Designing a nanobody against a DUF695 protein

One phenylalanine set the character of this site: an aromatic ring on a helix, in a surface otherwise rich in aspartate and glutamate. It belonged to our target, a DUF695 domain-containing protein from Lysobacter psychrotolerans, and the site spread from that helix across neighbouring strands. All the structures and binding outcomes here were computed, and none was measured.

The target sequence was: MVDATMASNLNWTSASHEGDDGISTVRLRQLDASFNFRALPERLNLLWNGADTDAGRDAMARFEQRVLARLANDEDTALVLVFVEPDHGEFVFHSRSTTAFLAMLESLEQESAPYPIEIDHESDPDGQFYRDYAAELRG

The starting nanobody was: QVQLQESGGGLVQPGGSLRLSCAASGDLRNVLRTGWYRQSPGKQRELVATIDAYGSRNHVYSVKGRFTISRENAKNAWYLQMNSLKPEDTGVYYCHARFFMFHYSWGQGTQVTVSS

A model of the two together, with the target as the first chain:
């Protein structure tokens, strides 16, 4: 995340930890006070398989850049947390609906292979997942 | 400290089923995710399935539709139901708990061998 993506990337807090299997990171989006979780009540947890190779990590990075570009002015879906583990990644979104989320995902530039993702969702109108993590990250 | 203990591993023929159990002792109030990893010889441990504190579940593609994670909060336990087992599923299976801020607990592992 660099200065050219300042509206989205300067608003991120990150932390990392080196464990037995490699480096784990978390990036938390700094949400301003006006962010309204109740307008985006569906939390979507997107699991990215295959971060244990350079090719897989590169593909995941391209996917993230396409997502960030697509969401830059989007009012229906927001990316709020990114976890990267040695073997997989996880992207946590809030969206107005699963339909809006899937439409966003389908609009992304496709590559020769399907993105290696699995998605689950949950109603989280108070943003509890994000708020709990944000509180723990501040310490 | 949280301590985790797996059970339910073993030798099974292709197409068979096993159910792994993880029993946890200690305080799980700050757990973010619980789950299962596996490790084949010569490979890095890889995620198999997770269930988070808020009910969301994920399974990696290679096991989706065959394996199901579940959790019993009252017993501090979680389970992996493994159906339609294949030789590729052979490995040591570890139960795993991730707490906020990179605190992790691992079981000692249980061997699953799928062989005719």

Numbering ran sequentially along each chain, without an antibody scheme, which made that phenylalanine F129. The binder's L32 in CDR1 and Y54 in CDR2 both rested against it. From CDR3, F100 and M101 lay further along the helix, while F102 reached the strands. Even the framework took part, with binder R45 and K64 forming salt bridges to target D21 and E118. A script chose the mutations, applying each set to the best design so far, which I will call the parent.

We began with D to R at position 52, N to R at position 58 and F to N at position 100. This design ranked far worse than the parent. Binder D52 had formed a salt bridge with target R43, N58 had leaned on target L47, and F100 had covered target D132, Y133 and E136. The mutant could not be placed reliably. Putting an arginine opposite an arginine was a plausible cause, though any of the three mutations could have contributed.

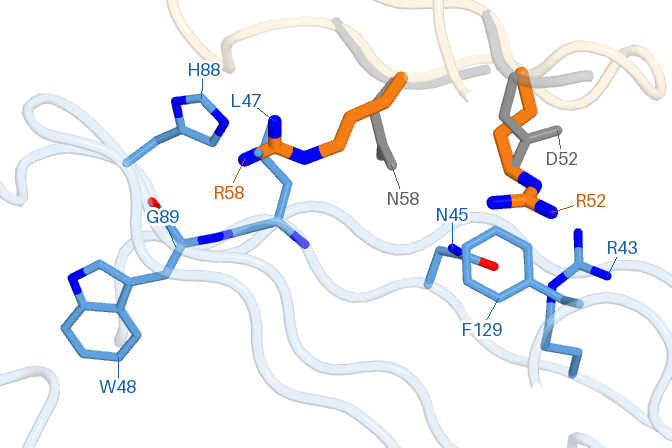
D to R at position 52 and N to R at position 58, laid onto the parent's pose, with old side chains gray, new ones orange, and target residues including R43, N45 and L47 blue. Only one of the repeated predictions is pictured each time, with dashes for its possible hydrogen bonds; the description keeps to bonds found in a majority of the models.

Y to S at position 54, on its own, made the nanobody far less likely to bind, by the model. The tyrosine had packed against target Q128 and F129 and hydrogen-bonded to D132, and without it no dependable pose emerged. Serine kept a hydroxyl, but presumably lacked the reach and the broad face of the ring.

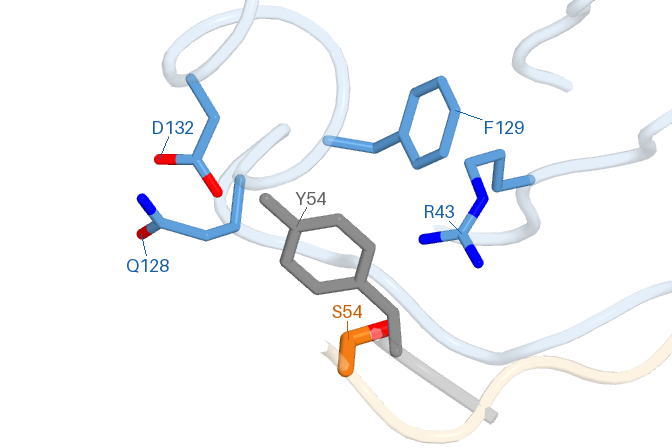
Y to S at position 54, beside target R43, Q128, F129 and D132.

With F to Y at position 102 and Y to F at position 104, the design ranked far worse. Binder F102 had sat on two target strands, A15 to H17 and S24 to V26, and Y104 had hydrogen-bonded to target E85. In effect, a hydroxyl moved from a position that used it to one that may have had no room for it. The new pose was too uncertain to check that idea.

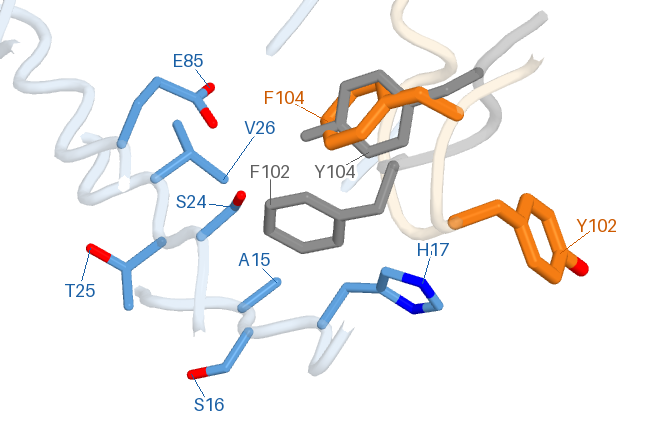
F to Y at position 102 and Y to F at position 104, with target H17, S24, V26 and E85.

Next came N to V at position 58, M to F at position 101 and F to H at position 102. The model judged binding far less likely, and found no convincing placement. Binder M101 had lain against target E136 and L137, where a rigid ring might have fitted poorly. Histidine also brought polarity to the strand patch, and valine altered the contact with target L47, so the blame could not be assigned.

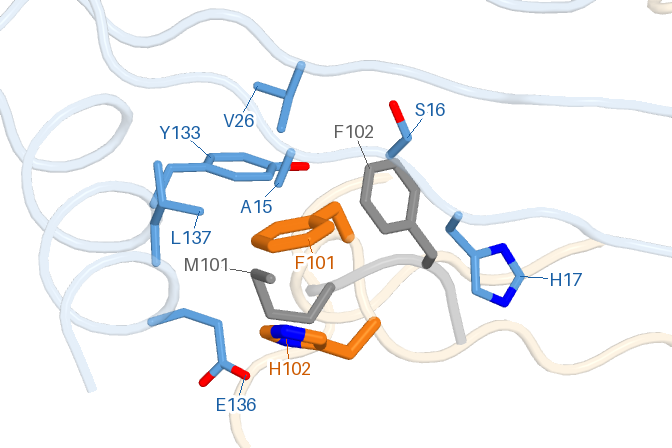
M to F at position 101 and F to H at position 102, near target H17, V26, E136 and L137.

Pairing N to S at position 58 with M to P at position 101 gave a far worse ranking, again without a trustworthy pose. Serine offered target L47 less surface than asparagine had. Proline removed the long side chain that had met target E136 and L137, and may also have bent CDR3.

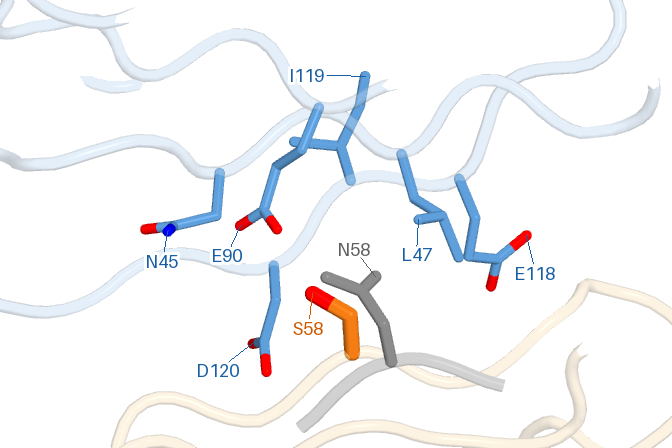
N to S at position 58, with target N45, L47, E90 and D120.

R to K at position 33, together with N to I at position 58, ranked better. The lysine in CDR1 preserved the salt bridge to target E90, while the isoleucine kept target L47 and added packing against N45. A larger hydrophobic side chain plausibly covered that strand more fully, although neither mutation was tested alone. Both were carried forward in the new parent.

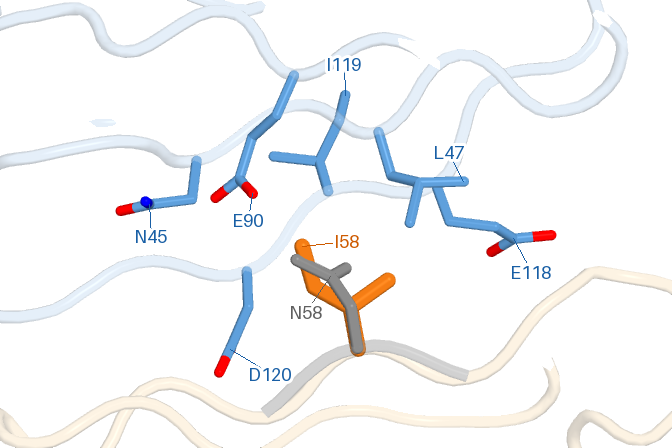
N to I at position 58, with target N45, L47, E90 and D120.

The next design combined N to S at position 30, Y to W at position 54 and Y to L at position 104, and it ranked far worse. Binder N30 had no persistent partner, but Y54 had engaged target F129 and D132, and Y104 had hydrogen-bonded to target S24 and E85. The model could not settle on a complex. I would suspect the loss of one or both tyrosines.

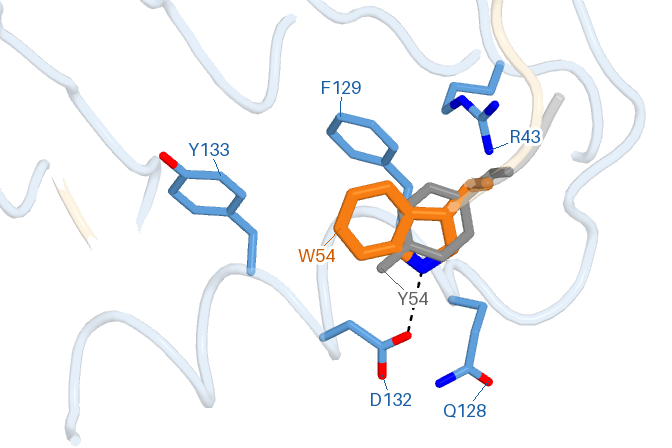
Y to W at position 54, among target R43, F129, D132 and Y133.

G to N at position 55 with H to S at position 103 was more likely to bind, by the model, and became the parent. Glycine had only grazed target E122, asparagine grazed D120 as well, and position 103 made no lasting contact either way. Nearby, binder Y54 gained a backbone hydrogen bond with target R43 and packing against Q128. Yet binder D52 lost its bridge to R43 and sat near the like charge of target E90, and binder V60 left target N49. These mixed changes did not clearly explain the gain.

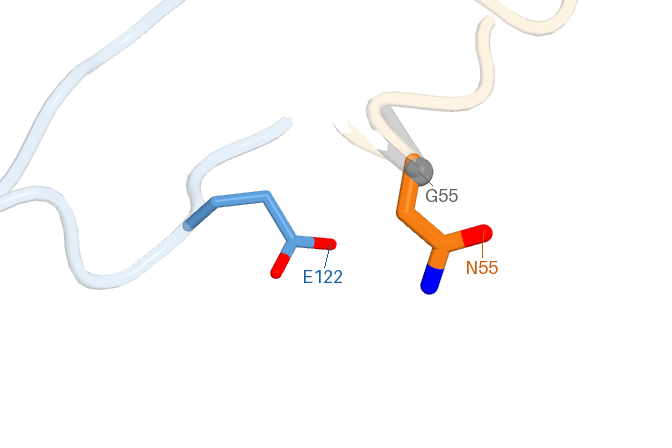
G to N at position 55, next to target E122.

Changing N to L at position 30 and R to V at position 57 left the design ranking far worse, with its placement unresolved. Binder N30 had merely brushed target E136, and R57 had made a backbone hydrogen bond with target D120. Valine could in principle have kept that bond, so the contacts offered no clear answer. Losing a positive charge near an acidic surface was one possibility.

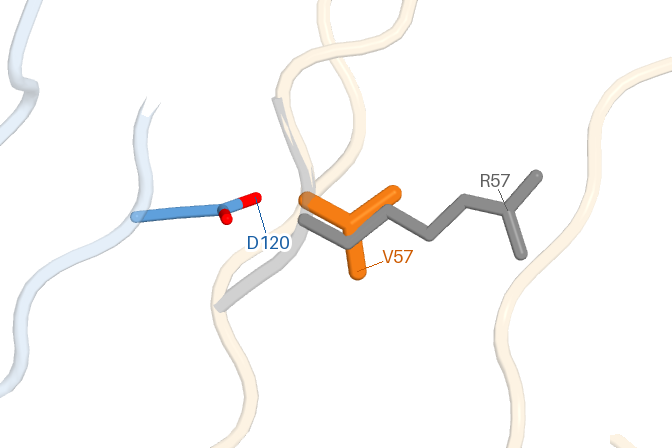
R to V at position 57, next to target D120.

Then came Y to F at position 54, alone. Predicted binding became far less likely, and no reliable pose remained. Phenylalanine still had the ring that had lain against target Q128, F129 and D132, and lacked only the hydroxyl. That pointed to the hydrogen bond with D132 as an important part of what tyrosine supplied.

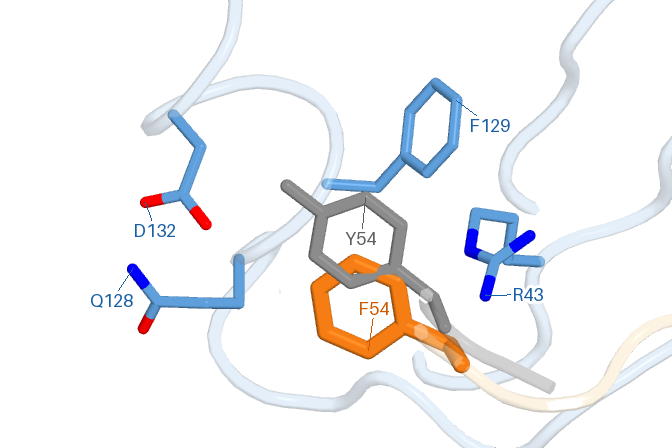
Y to F at position 54, facing target R43, Q128, F129 and D132.

A design with D to R at position 52 and Y to T at position 54 ranked far worse. In this parent, binder D52 sat close to target E90, so you might have expected a positive charge to help. But target R43 was nearby too, and threonine removed the ring that had met the helix. With no credible pose, the two effects could not be separated.

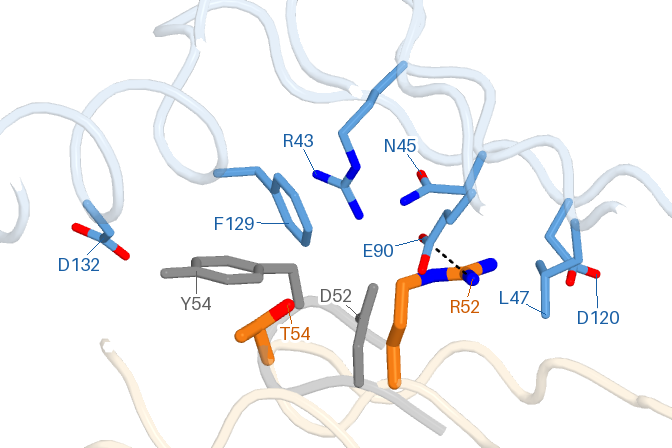
D to R at position 52 and Y to T at position 54, with target R43, E90, F129 and D132.

L to F at position 32 plus N to S at position 55 ranked about level with the parent, which was kept. Phenylalanine touched the same target aromatics as leucine had, F83, F129 and Y133, and serine settled against target E122. That aromatic cluster seemed to tolerate a larger side chain without obviously rewarding it.

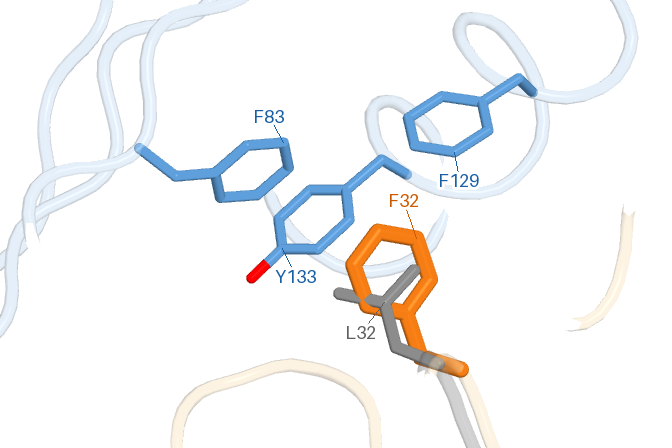
L to F at position 32, against target F83, F129 and Y133.

Three mutations then arrived together: L to M at position 32, F to L at position 100 and Y to D at position 104. The design ranked better, and all three were kept. Methionine held target F129 and Y133 but let go of F83, leucine added target D132 to Y133 and E136, and aspartate gave up the hydrogen bonds to target S24 and E85.

Elsewhere, binder D52 regained its bridge to target R43, binder L47 made a backbone hydrogen bond to target D87, and binder R45 packed against target D21. Binder Y54 lost its backbone bond with R43, and binder R98 its packing on F83. The gain may have come from a small resettling of the whole interface. It did show that tyrosine was dispensable at position 104 in this setting.

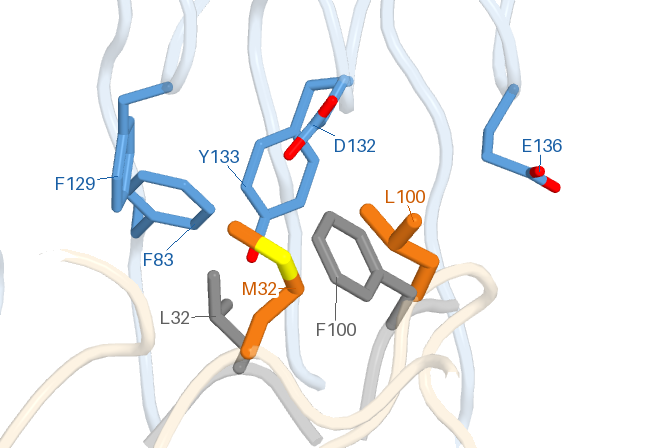
L to M at position 32 and F to L at position 100, with target F83, F129, D132, Y133 and E136.

H to D at position 59 made binding far less likely, by the model. This CDR2 residue only skimmed target E118, before and after, so direct contacts did not account for the drop. My inference was electrostatic: a new carboxylate near a glutamate could be repelled without close packing.

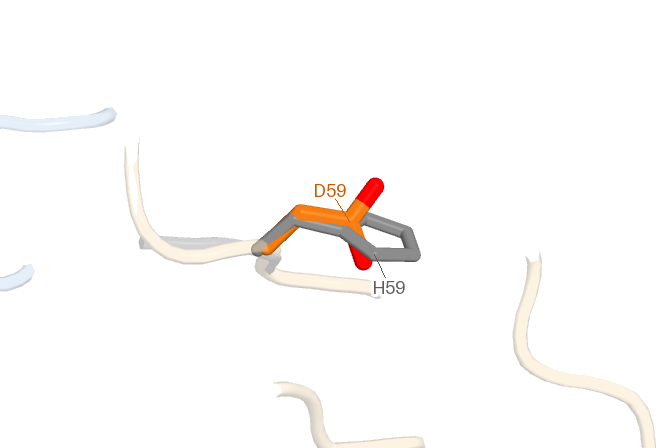
H to D at position 59, with no target residue near enough to be drawn.

For Y to L at position 54 with F to W at position 102, the ranking was far worse. Leucine packed against target R43 and F129 but made no hydrogen bond to D132. Tryptophan stayed on target H17 and S24 to V26 while losing A15 and S16, perhaps because it was too bulky to seat fully. Binder L100 also lost touch with target D132.

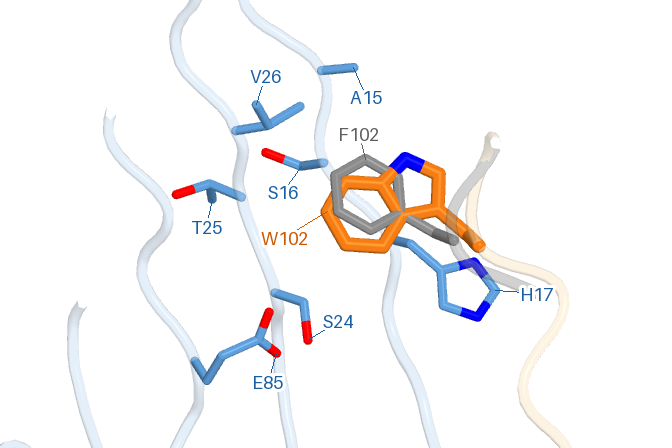
F to W at position 102, over target A15 to H17 and S24 to V26.

F to L at position 102, by itself, ranked better and gave us a new parent. Leucine retained target A15, S16, H17, T25 and V26, releasing only S24, and binder K33 gained packing against target F83. So the strand patch did not require an aromatic ring, and a smaller hydrophobic side chain apparently fitted it more comfortably.

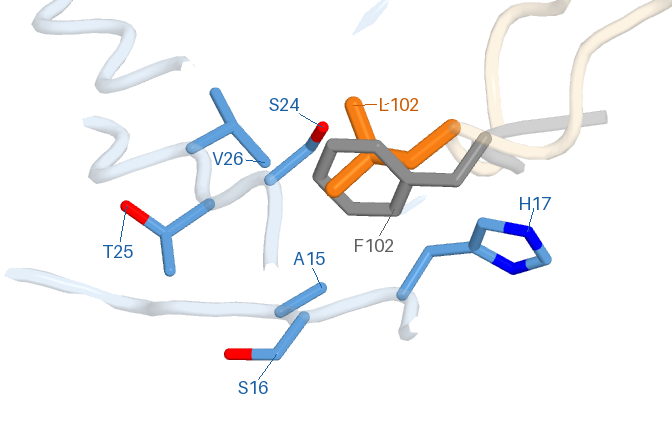
F to L at position 102, over target A15 to H17 and S24 to V26.

The model found Y to T at position 54 with N to G at position 55 far less likely to bind. Threonine hydrogen-bonded to target R43, but the contacts with Q128, F129 and D132 were gone. Glycine was only in glancing reach of target E122, and binder K33 came away from target F83. The new polar contact seemed a poor exchange for the hold on the helix.

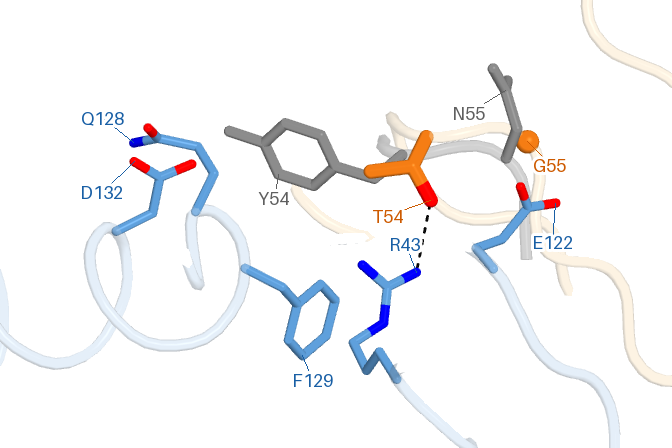
Y to T at position 54 and N to G at position 55, with target R43, E122, F129 and D132.

With Y to I at position 54, the design ranked far worse and could not be positioned with confidence. Isoleucine was hydrophobic, but it had neither a flat ring for target Q128 and F129 nor a hydroxyl for D132, which probably explained the result.

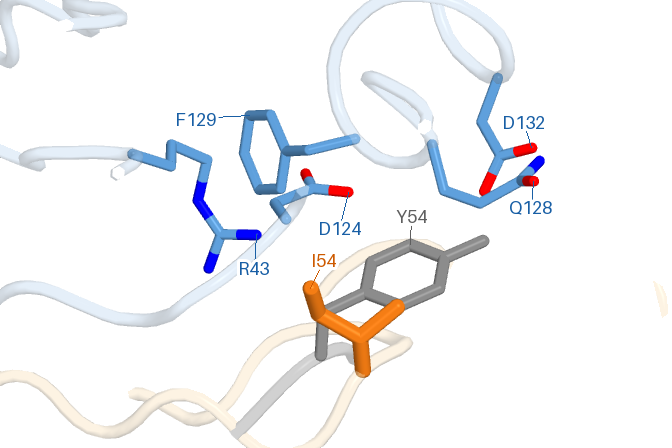
Y to I at position 54, near target R43, Q128, F129 and D132.

The best design overall was therefore the one that introduced F to L at position 102. It carried K33, I58, N55, S103, M32, L100, D104 and L102, ranked far better than the starting nanobody, and had a confidently predicted interface.

Its sequence was: QVQLQESGGGLVQPGGSLRLSCAASGDLRNVMKTGWYRQSPGKQRELVATIDAYNSRIHVYSVKGRFTISRENAKNAWYLQMNSLKPEDTGVYYCHARFLMLSDSWGQGTQVTVSS

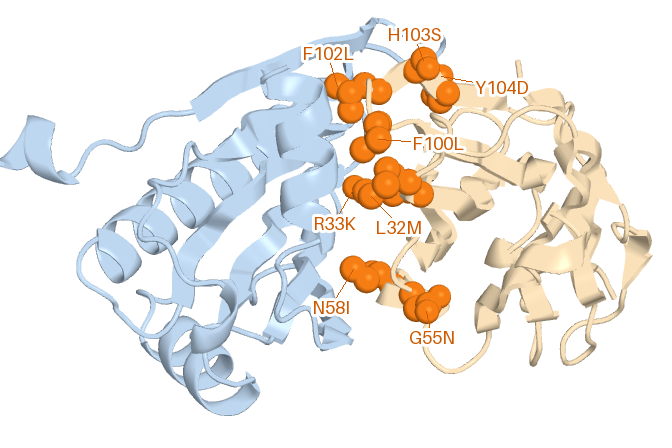
The whole final complex, with the target pale blue, the binder pale orange, and side chains that differ from the start as orange spheres.

So what did this target want? Above all, the predictions favored tyrosine at binder position 54, with its ring on target F129 and its hydrogen bond to D132. Every design that replaced it ranked far worse, even with phenylalanine. Around it, they favored moderately sized hydrophobic side chains: binder M32, L100 and M101 along the target helix, I58 on target N45 and L47, and L102 on the strands at target H17 and V26. Of those, only L102 was shown to help on its own.

The favored designs also matched charges, with binder K33, R45, K64 and R98 opposite target E90, D21, E118 and E85, and binder D52 opposite target R43, while binder S56 and R57 hydrogen-bonded to target D120. The predictions argued directly against aspartate at position 59. More tentatively, because these came with other mutations, they argued against arginine at 52, valine at 57, proline or phenylalanine at 101, and larger or more polar rings at 102.